# Reshaping an antibody Fv against Prevotellaceae calpastatin

The binder covered a patch of helices and loops on calpastatin from Prevotellaceae. Its heavy chain faced an acidic helix and a cluster of tyrosines, while its light chain lay along the loop leading into those tyrosines and reached a nearby tryptophan and lysine.

Target sequence: MNENEYNLQRFVDAQETEYATALSEIRSGGKRSHWIWYIFPQQKGLGHSYNSEYYGLDGTGEARAYLAHPLLGARLREISAALLKHKGRTTIRRLMGSQIDVLKLRTCMQLFDSISPGDIFAEVLDAFFNAKEE

Starting Fv: VH: QVQLQQSGPELVRPGVSVKISCKGSGHTSTKYFMHWVRQSHVKSLEWIGVISSDASWTNYNQRFKGKATMTVDKSSSTAYLELARLTSEDSAIYYCSRTAGKLSKYPAYWGQGTTLTVSS VL: DIMLTQSPLSLPVSLGDQASISCRSSQGKDEDDEEITVEWYLQKPGQSPKLLIYKTSNRASGVPDRFSGSGSGTDFILKISRVEAEDLGVYYCFQSLVLPLTFGGGTKLEIK

No experiment stands behind the structures or binding outcomes here; all are computed predictions. Binder residues carry H: or L: for the heavy or light chain, and target residues have no prefix. Numbering is sequential along each chain and follows no antibody scheme.

## Candidate 1: H:F33H

With H:F33H, predicted binding improved relative to the starting design. In CDR-H1, H:Phe33 had rested against Tyr50 and Tyr54. Histidine kept both contacts and added a hydrogen bond to Tyr50, while H:His35 and H:Val50 also closed in on that tyrosine. A polar ring probably suited the site because tyrosine offers a hydroxyl as well as an aromatic face. The mutation was carried forward.

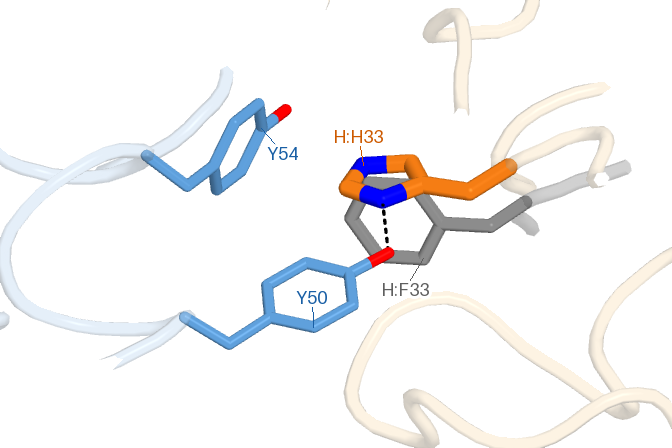
H:F33H beside Tyr50 and Tyr54, with the old side chain gray, the new one orange and target residues blue. Dashes in these pictures mark polar contacts in a single prediction; the text counts only contacts that most of the models share.

## Candidate 2: L:L99W

Computationally, the binder carrying L:L99W bound far less favorably than the best design so far. L:Leu99, in CDR-L3, had made a main-chain hydrogen bond with His48 and lain against Ser49, Tyr50 and Glu53. The tryptophan variant could not be placed reliably, so its contacts were unknown. The indole may simply have been too bulky, and leucine stayed.

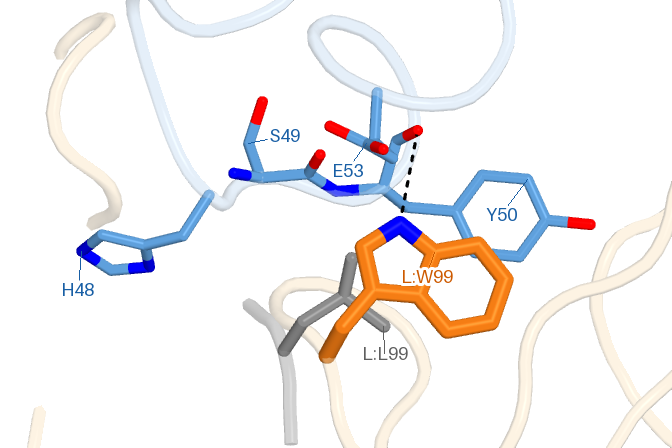
L:L99W with target residues His48, Ser49, Tyr50 and Glu53.

## Candidate 3: H:D54F+L:L99F

The H:D54F+L:L99F variant seemed, as modelled, to bind more strongly than the best design so far. In CDR-H2, H:Phe54 replaced the aspartate's hydrogen bond to Asn7 with packing. L:Phe99 kept the leucine's contacts, its flat ring apparently fitting the same space.

Elsewhere, hydrogen bonds formed from H:His33 to Tyr54 and from H:Asn59 to Glu53, and L:Val98 met His48. H:Lys31 lost its salt bridge to Asp13, and H:Ser56 its bond to Asn7. Both mutations were kept, though neither could be credited alone.

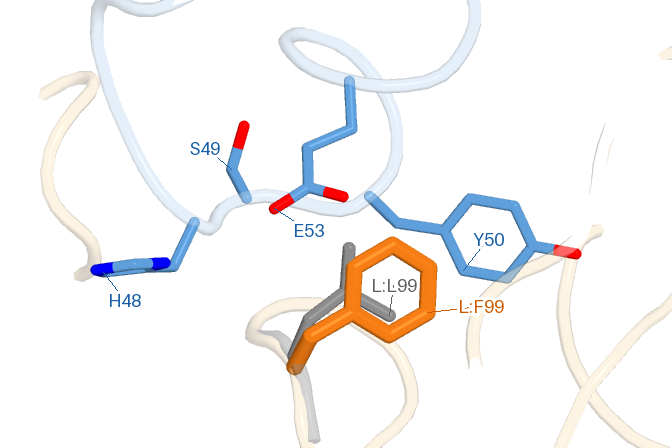
L:L99F with target residues His48, Ser49, Tyr50 and Glu53.

## Candidate 4: L:D33S

The L:D33S variant was predicted to bind about as well as the best design so far. Aspartate and serine alike only grazed Ile100, suggesting that this CDR-L1 charge contributed little. The mutation was not kept.

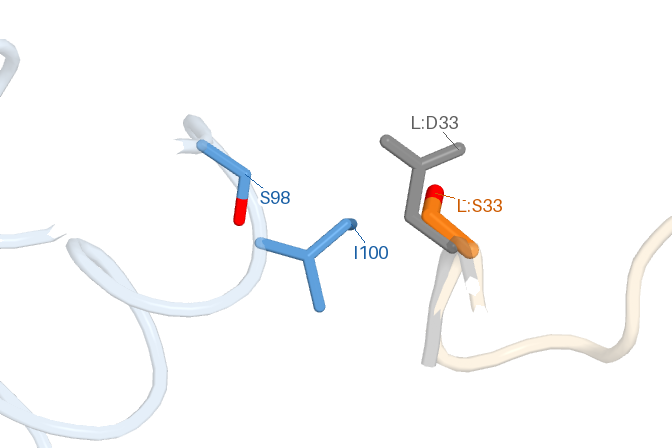
L:D33S near target residues Ser98 and Ile100.

## Candidate 5: H:P107L+L:D33S

Grafting H:P107L+L:D33S onto the best design so far greatly loosened its predicted grip. Neither proline nor leucine at this CDR-H3 position made lasting target contact, and L:Ser33 still brushed Ile100. Yet H:Val50 left Tyr50, H:Asn59 left Glu53 and L:Phe99 left Ser49, while H:Lys105 gained a hydrogen bond to Asn51.

Since L:D33S alone had been neutral, suspicion fell on the loss of proline, whose rigid ring may have held the loop in shape. The pair was dropped.

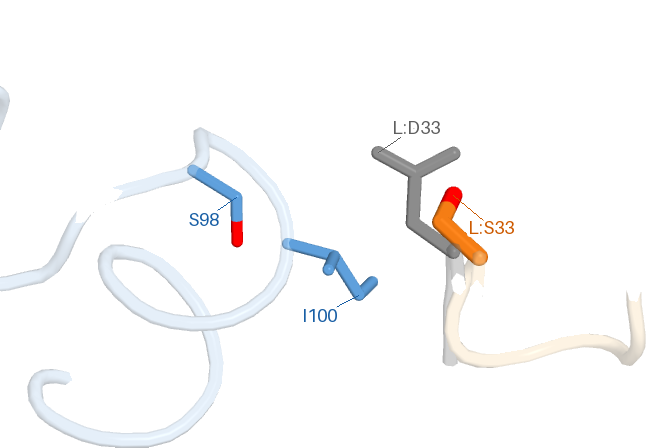
The L:D33S mutation of this pair, near Ser98 and Ile100.

## Candidate 6: H:L103G

For the H:L103G variant, predicted binding deteriorated sharply. H:Leu103 had rested on Ala14, Glu18 and Tyr38, whereas glycine made no persistent contact. Neighboring H:Lys102 also lost its packing and backbone hydrogen bond with Asp13. Removing the side chain probably both uncovered target surface and made CDR-H3 more flexible. Leucine was retained.

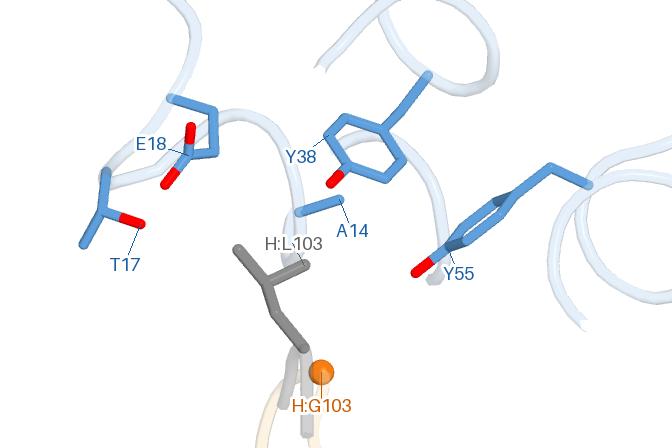
H:L103G with target residues Ala14, Glu18 and Tyr38.

## Candidate 7: H:L103G+L:D32R

With H:L103G+L:D32R, computed binding fell far below that of the best design so far. H:Gly103 gave up the leucine's packing and only skimmed Tyr55. In CDR-L1, L:Asp32 had hydrogen-bonded to Trp37, Ser49 and Ser52 and formed a salt bridge with Lys104. Arginine merely lay against Leu46, Ile100 and Lys104.

A positive charge beside lysine looked unfavorable, but the glycine alone had already been very costly, so the arginine's share was unclear. Neither mutation was kept.

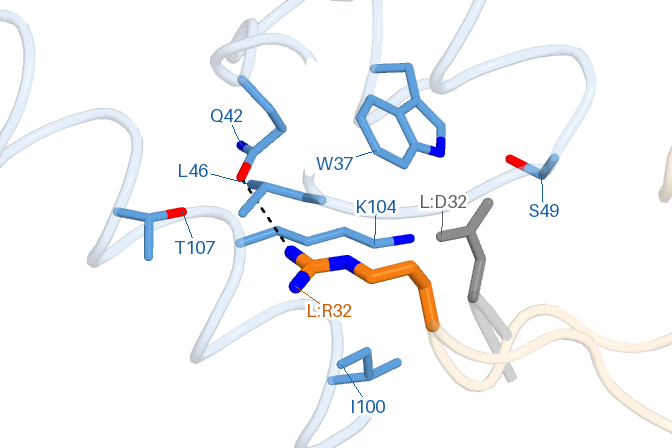
L:D32R among target residues Trp37, Leu46, Ser49, Ile100 and Lys104.

## Candidate 8: L:E31V+L:L101G

Computationally, the binder carrying L:E31V+L:L101G bound less favorably than the best design so far. L:Glu31 had hydrogen-bonded to the backbone of His48 and Ser49; valine, with no polar side-chain atoms, kept only the contact with Gly47. In CDR-L3, glycine removed the packing of L:Leu101 against Tyr50. L:Asp32 also lost its bond to Ser52. Either mutation could have explained the decline, and both were discarded.

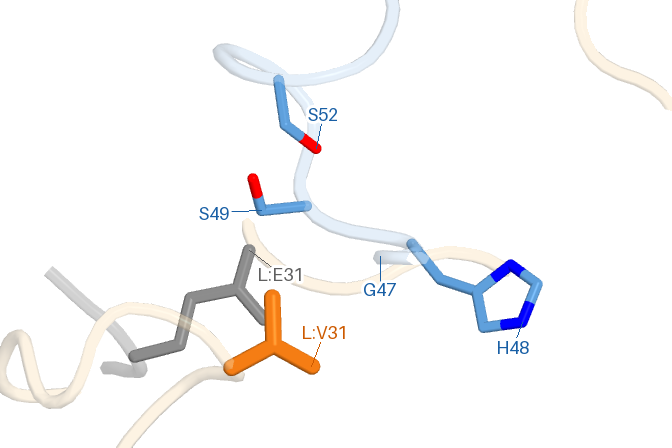
L:E31V beside target residues Gly47, His48, Ser49 and Ser52.

## Candidate 9: H:N59D+L:D33T

The H:N59D+L:D33T variant seemed, in the prediction, to bind about as strongly as the best design so far. In CDR-H2, H:Asp59 replaced a hydrogen bond to Glu53 with a close approach of like charges. L:Thr33 settled against Trp37, where aspartate had only grazed Ile100, and the bond from H:His33 to Tyr54 disappeared. The new packing may have offset the losses, but the contacts did not clearly explain the tie. The pair was not adopted.

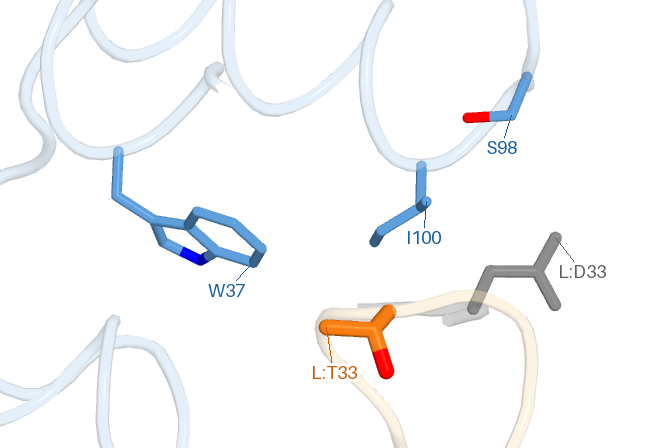
L:D33T with target residues Trp37, Ser98 and Ile100.

## Candidate 10: H:H33P+L:F99L

The H:H33P+L:F99L variant was predicted to bind worse. Proline lost the histidine's hydrogen bonds and packing with Tyr50 and Tyr54, whereas L:Leu99 kept the phenylalanine's contacts. Gains elsewhere, including a salt bridge from H:Lys102 to Asp13, did not compensate. The contacts pointed toward the proline, although the reversion to leucine could have contributed. Both were set aside.

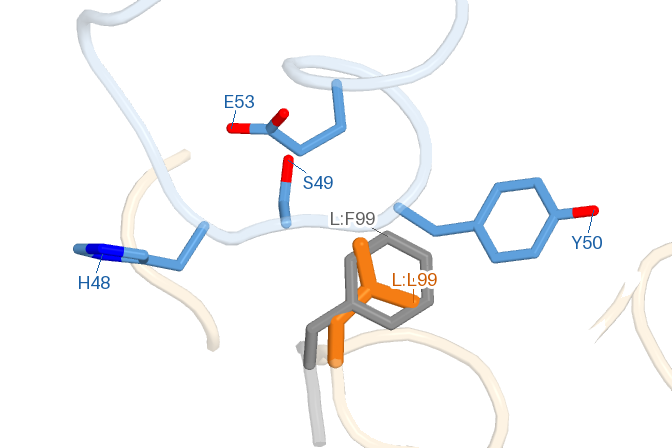
L:F99L with target residues His48, Ser49, Tyr50 and Glu53.

## Candidate 11: H:K105L

Introducing H:K105L into the best design so far loosened its modelled grip severely. This CDR-H3 lysine had lain against Tyr50 and hydrogen-bonded to Tyr55; leucine kept only the packing. The bonds from H:His33 to Tyr54 and from L:Asp32 to Ser49 went too. Lysine probably suited the tyrosine cluster by combining a long hydrocarbon stem with a polar tip, and it stayed.

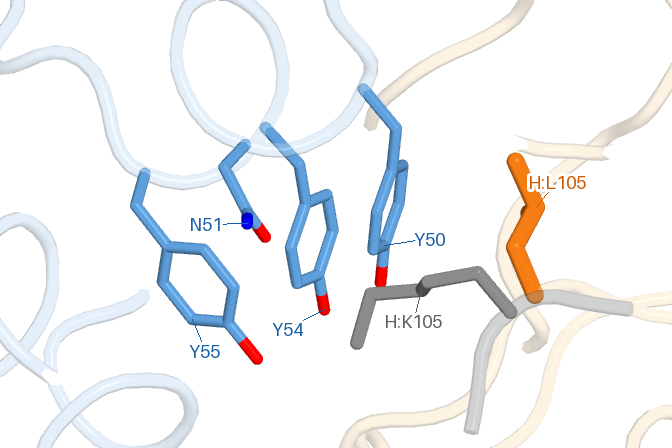
H:K105L among target residues Tyr50, Asn51, Tyr54 and Tyr55.

## Candidate 12: H:W57F

For the H:W57F variant, predicted binding remained essentially unchanged. Phenylalanine covered Tyr50, Glu53 and Tyr54 as the CDR-H2 tryptophan had, and H:Lys105 gained contact with Tyr54. A smaller aromatic ring appeared sufficient but offered no advantage, so tryptophan remained.

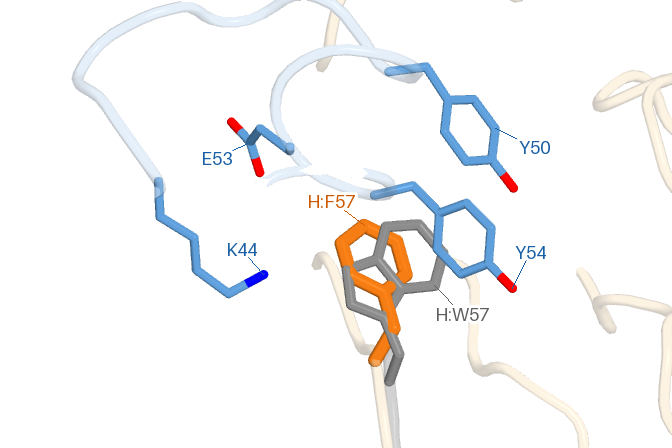
H:W57F with target residues Lys44, Tyr50, Glu53 and Tyr54.

## Candidate 13: H:K31R+H:L103N

With H:K31R+H:L103N, predicted binding improved over the best design so far. H:Lys31, in CDR-H1, had scarcely reached Asp13 and Glu16; arginine lay against Gln9 and Asp13 and formed a salt bridge with the latter. H:Asn103 exchanged the leucine's packing for contact with Asp13 and hydrogen bonds to the backbone of Asp13 and Ala14.

H:Lys102 traded its bond to the Asp13 backbone for a salt bridge, and H:Lys105 added packing against Tyr54 and Tyr55. A longer cation and a neutral amide plausibly complemented the acidic helix. Both were carried forward.

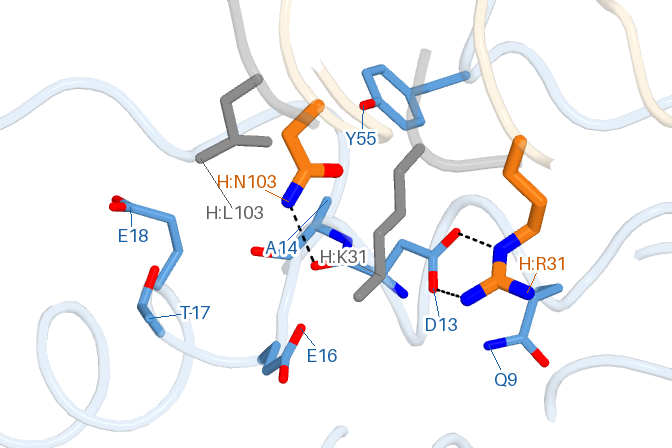
H:K31R+H:L103N beside target residues Gln9, Asp13, Ala14, Glu16 and Glu18.

## Candidate 14: H:R31K

Computationally, the binder carrying H:R31K bound less favorably than the best design so far. Lysine kept the salt bridge to Asp13 but lost the packing against Gln9 and Asp13, and H:Asn103 no longer rested on Asp13. This reversion isolated a benefit of arginine, probably from its broad guanidinium group, since the charge was the same. Arginine stayed.

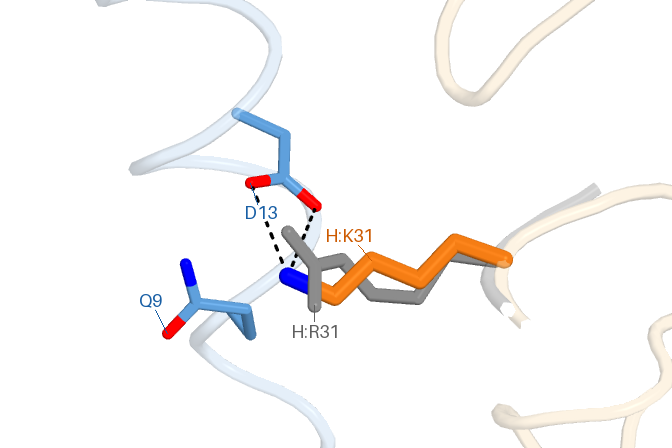
H:R31K beside target residues Gln9 and Asp13.

## Candidate 15: H:N103G+L:E31D

The H:N103G+L:E31D variant seemed, as modelled, to bind far less strongly than the best design so far. Glycine lost the asparagine's hold on Asp13 and Ala14. The shorter L:Asp31 still bonded to the His48 backbone but no longer reached Gly47 or Ser49. H:Lys102 also lost its salt bridge to Asp13, and H:Lys105 its bond to Tyr55. The result echoed the earlier glycine substitutions at H:103, though the mutations' shares could not be separated. Neither was kept.

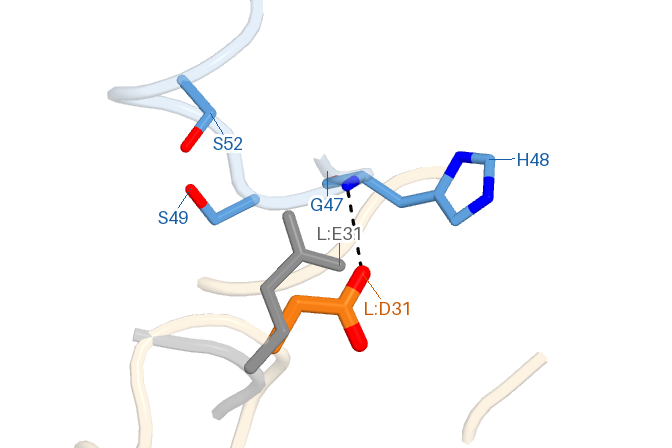
L:E31D beside target residues Gly47, His48, Ser49 and Ser52.

## The resulting design: H:K31R+H:F33H+H:D54F+H:L103N+L:L99F

Candidate 13, which included the mutations of candidates 1 and 3, was the overall best. It was predicted to bind far better than the starting Fv, and its interface was modelled with confidence.

Final Fv: VH: QVQLQQSGPELVRPGVSVKISCKGSGHTSTRYHMHWVRQSHVKSLEWIGVISSFASWTNYNQRFKGKATMTVDKSSSTAYLELARLTSEDSAIYYCSRTAGKNSKYPAYWGQGTTLTVSS VL: DIMLTQSPLSLPVSLGDQASISCRSSQGKDEDDEEITVEWYLQKPGQSPKLLIYKTSNRASGVPDRFSGSGSGTDFILKISRVEAEDLGVYYCFQSLVFPLTFGGGTKLEIK

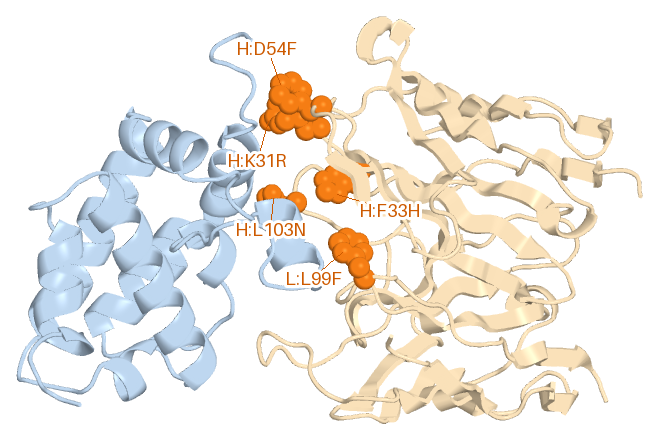
The whole final complex, with the target pale blue, the binder pale orange and side chains that differ from the start as orange spheres.

## What this target wants from a binder

Around Tyr50, Tyr54 and Tyr55, the predictions favored side chains that both packed and hydrogen-bonded, namely H:His33 and H:Lys105. These were supported by an aromatic ring at H:57 and by L:Phe99 and L:Leu101. Along the acidic helix, they favored arginine over lysine at H:31, alongside the positive H:Lys102 and a side chain at H:103 that reached the helix, whether asparagine or leucine.

On the light-chain side, the favored designs kept L:Glu31 against the backbone of His48 and Ser49, L:Asp32 paired with Lys104, and the CDR-L3 main-chain bonds to His48 and Tyr50. L:33 tolerated small polar replacements.

The predictions argued most clearly against glycine at H:103, leucine at H:105 and tryptophan at L:99. Less directly, through paired mutations, they cautioned against replacing H:Pro107, putting proline at H:33, shortening L:Glu31 or L:Leu101, and reversing the charge of L:Asp32.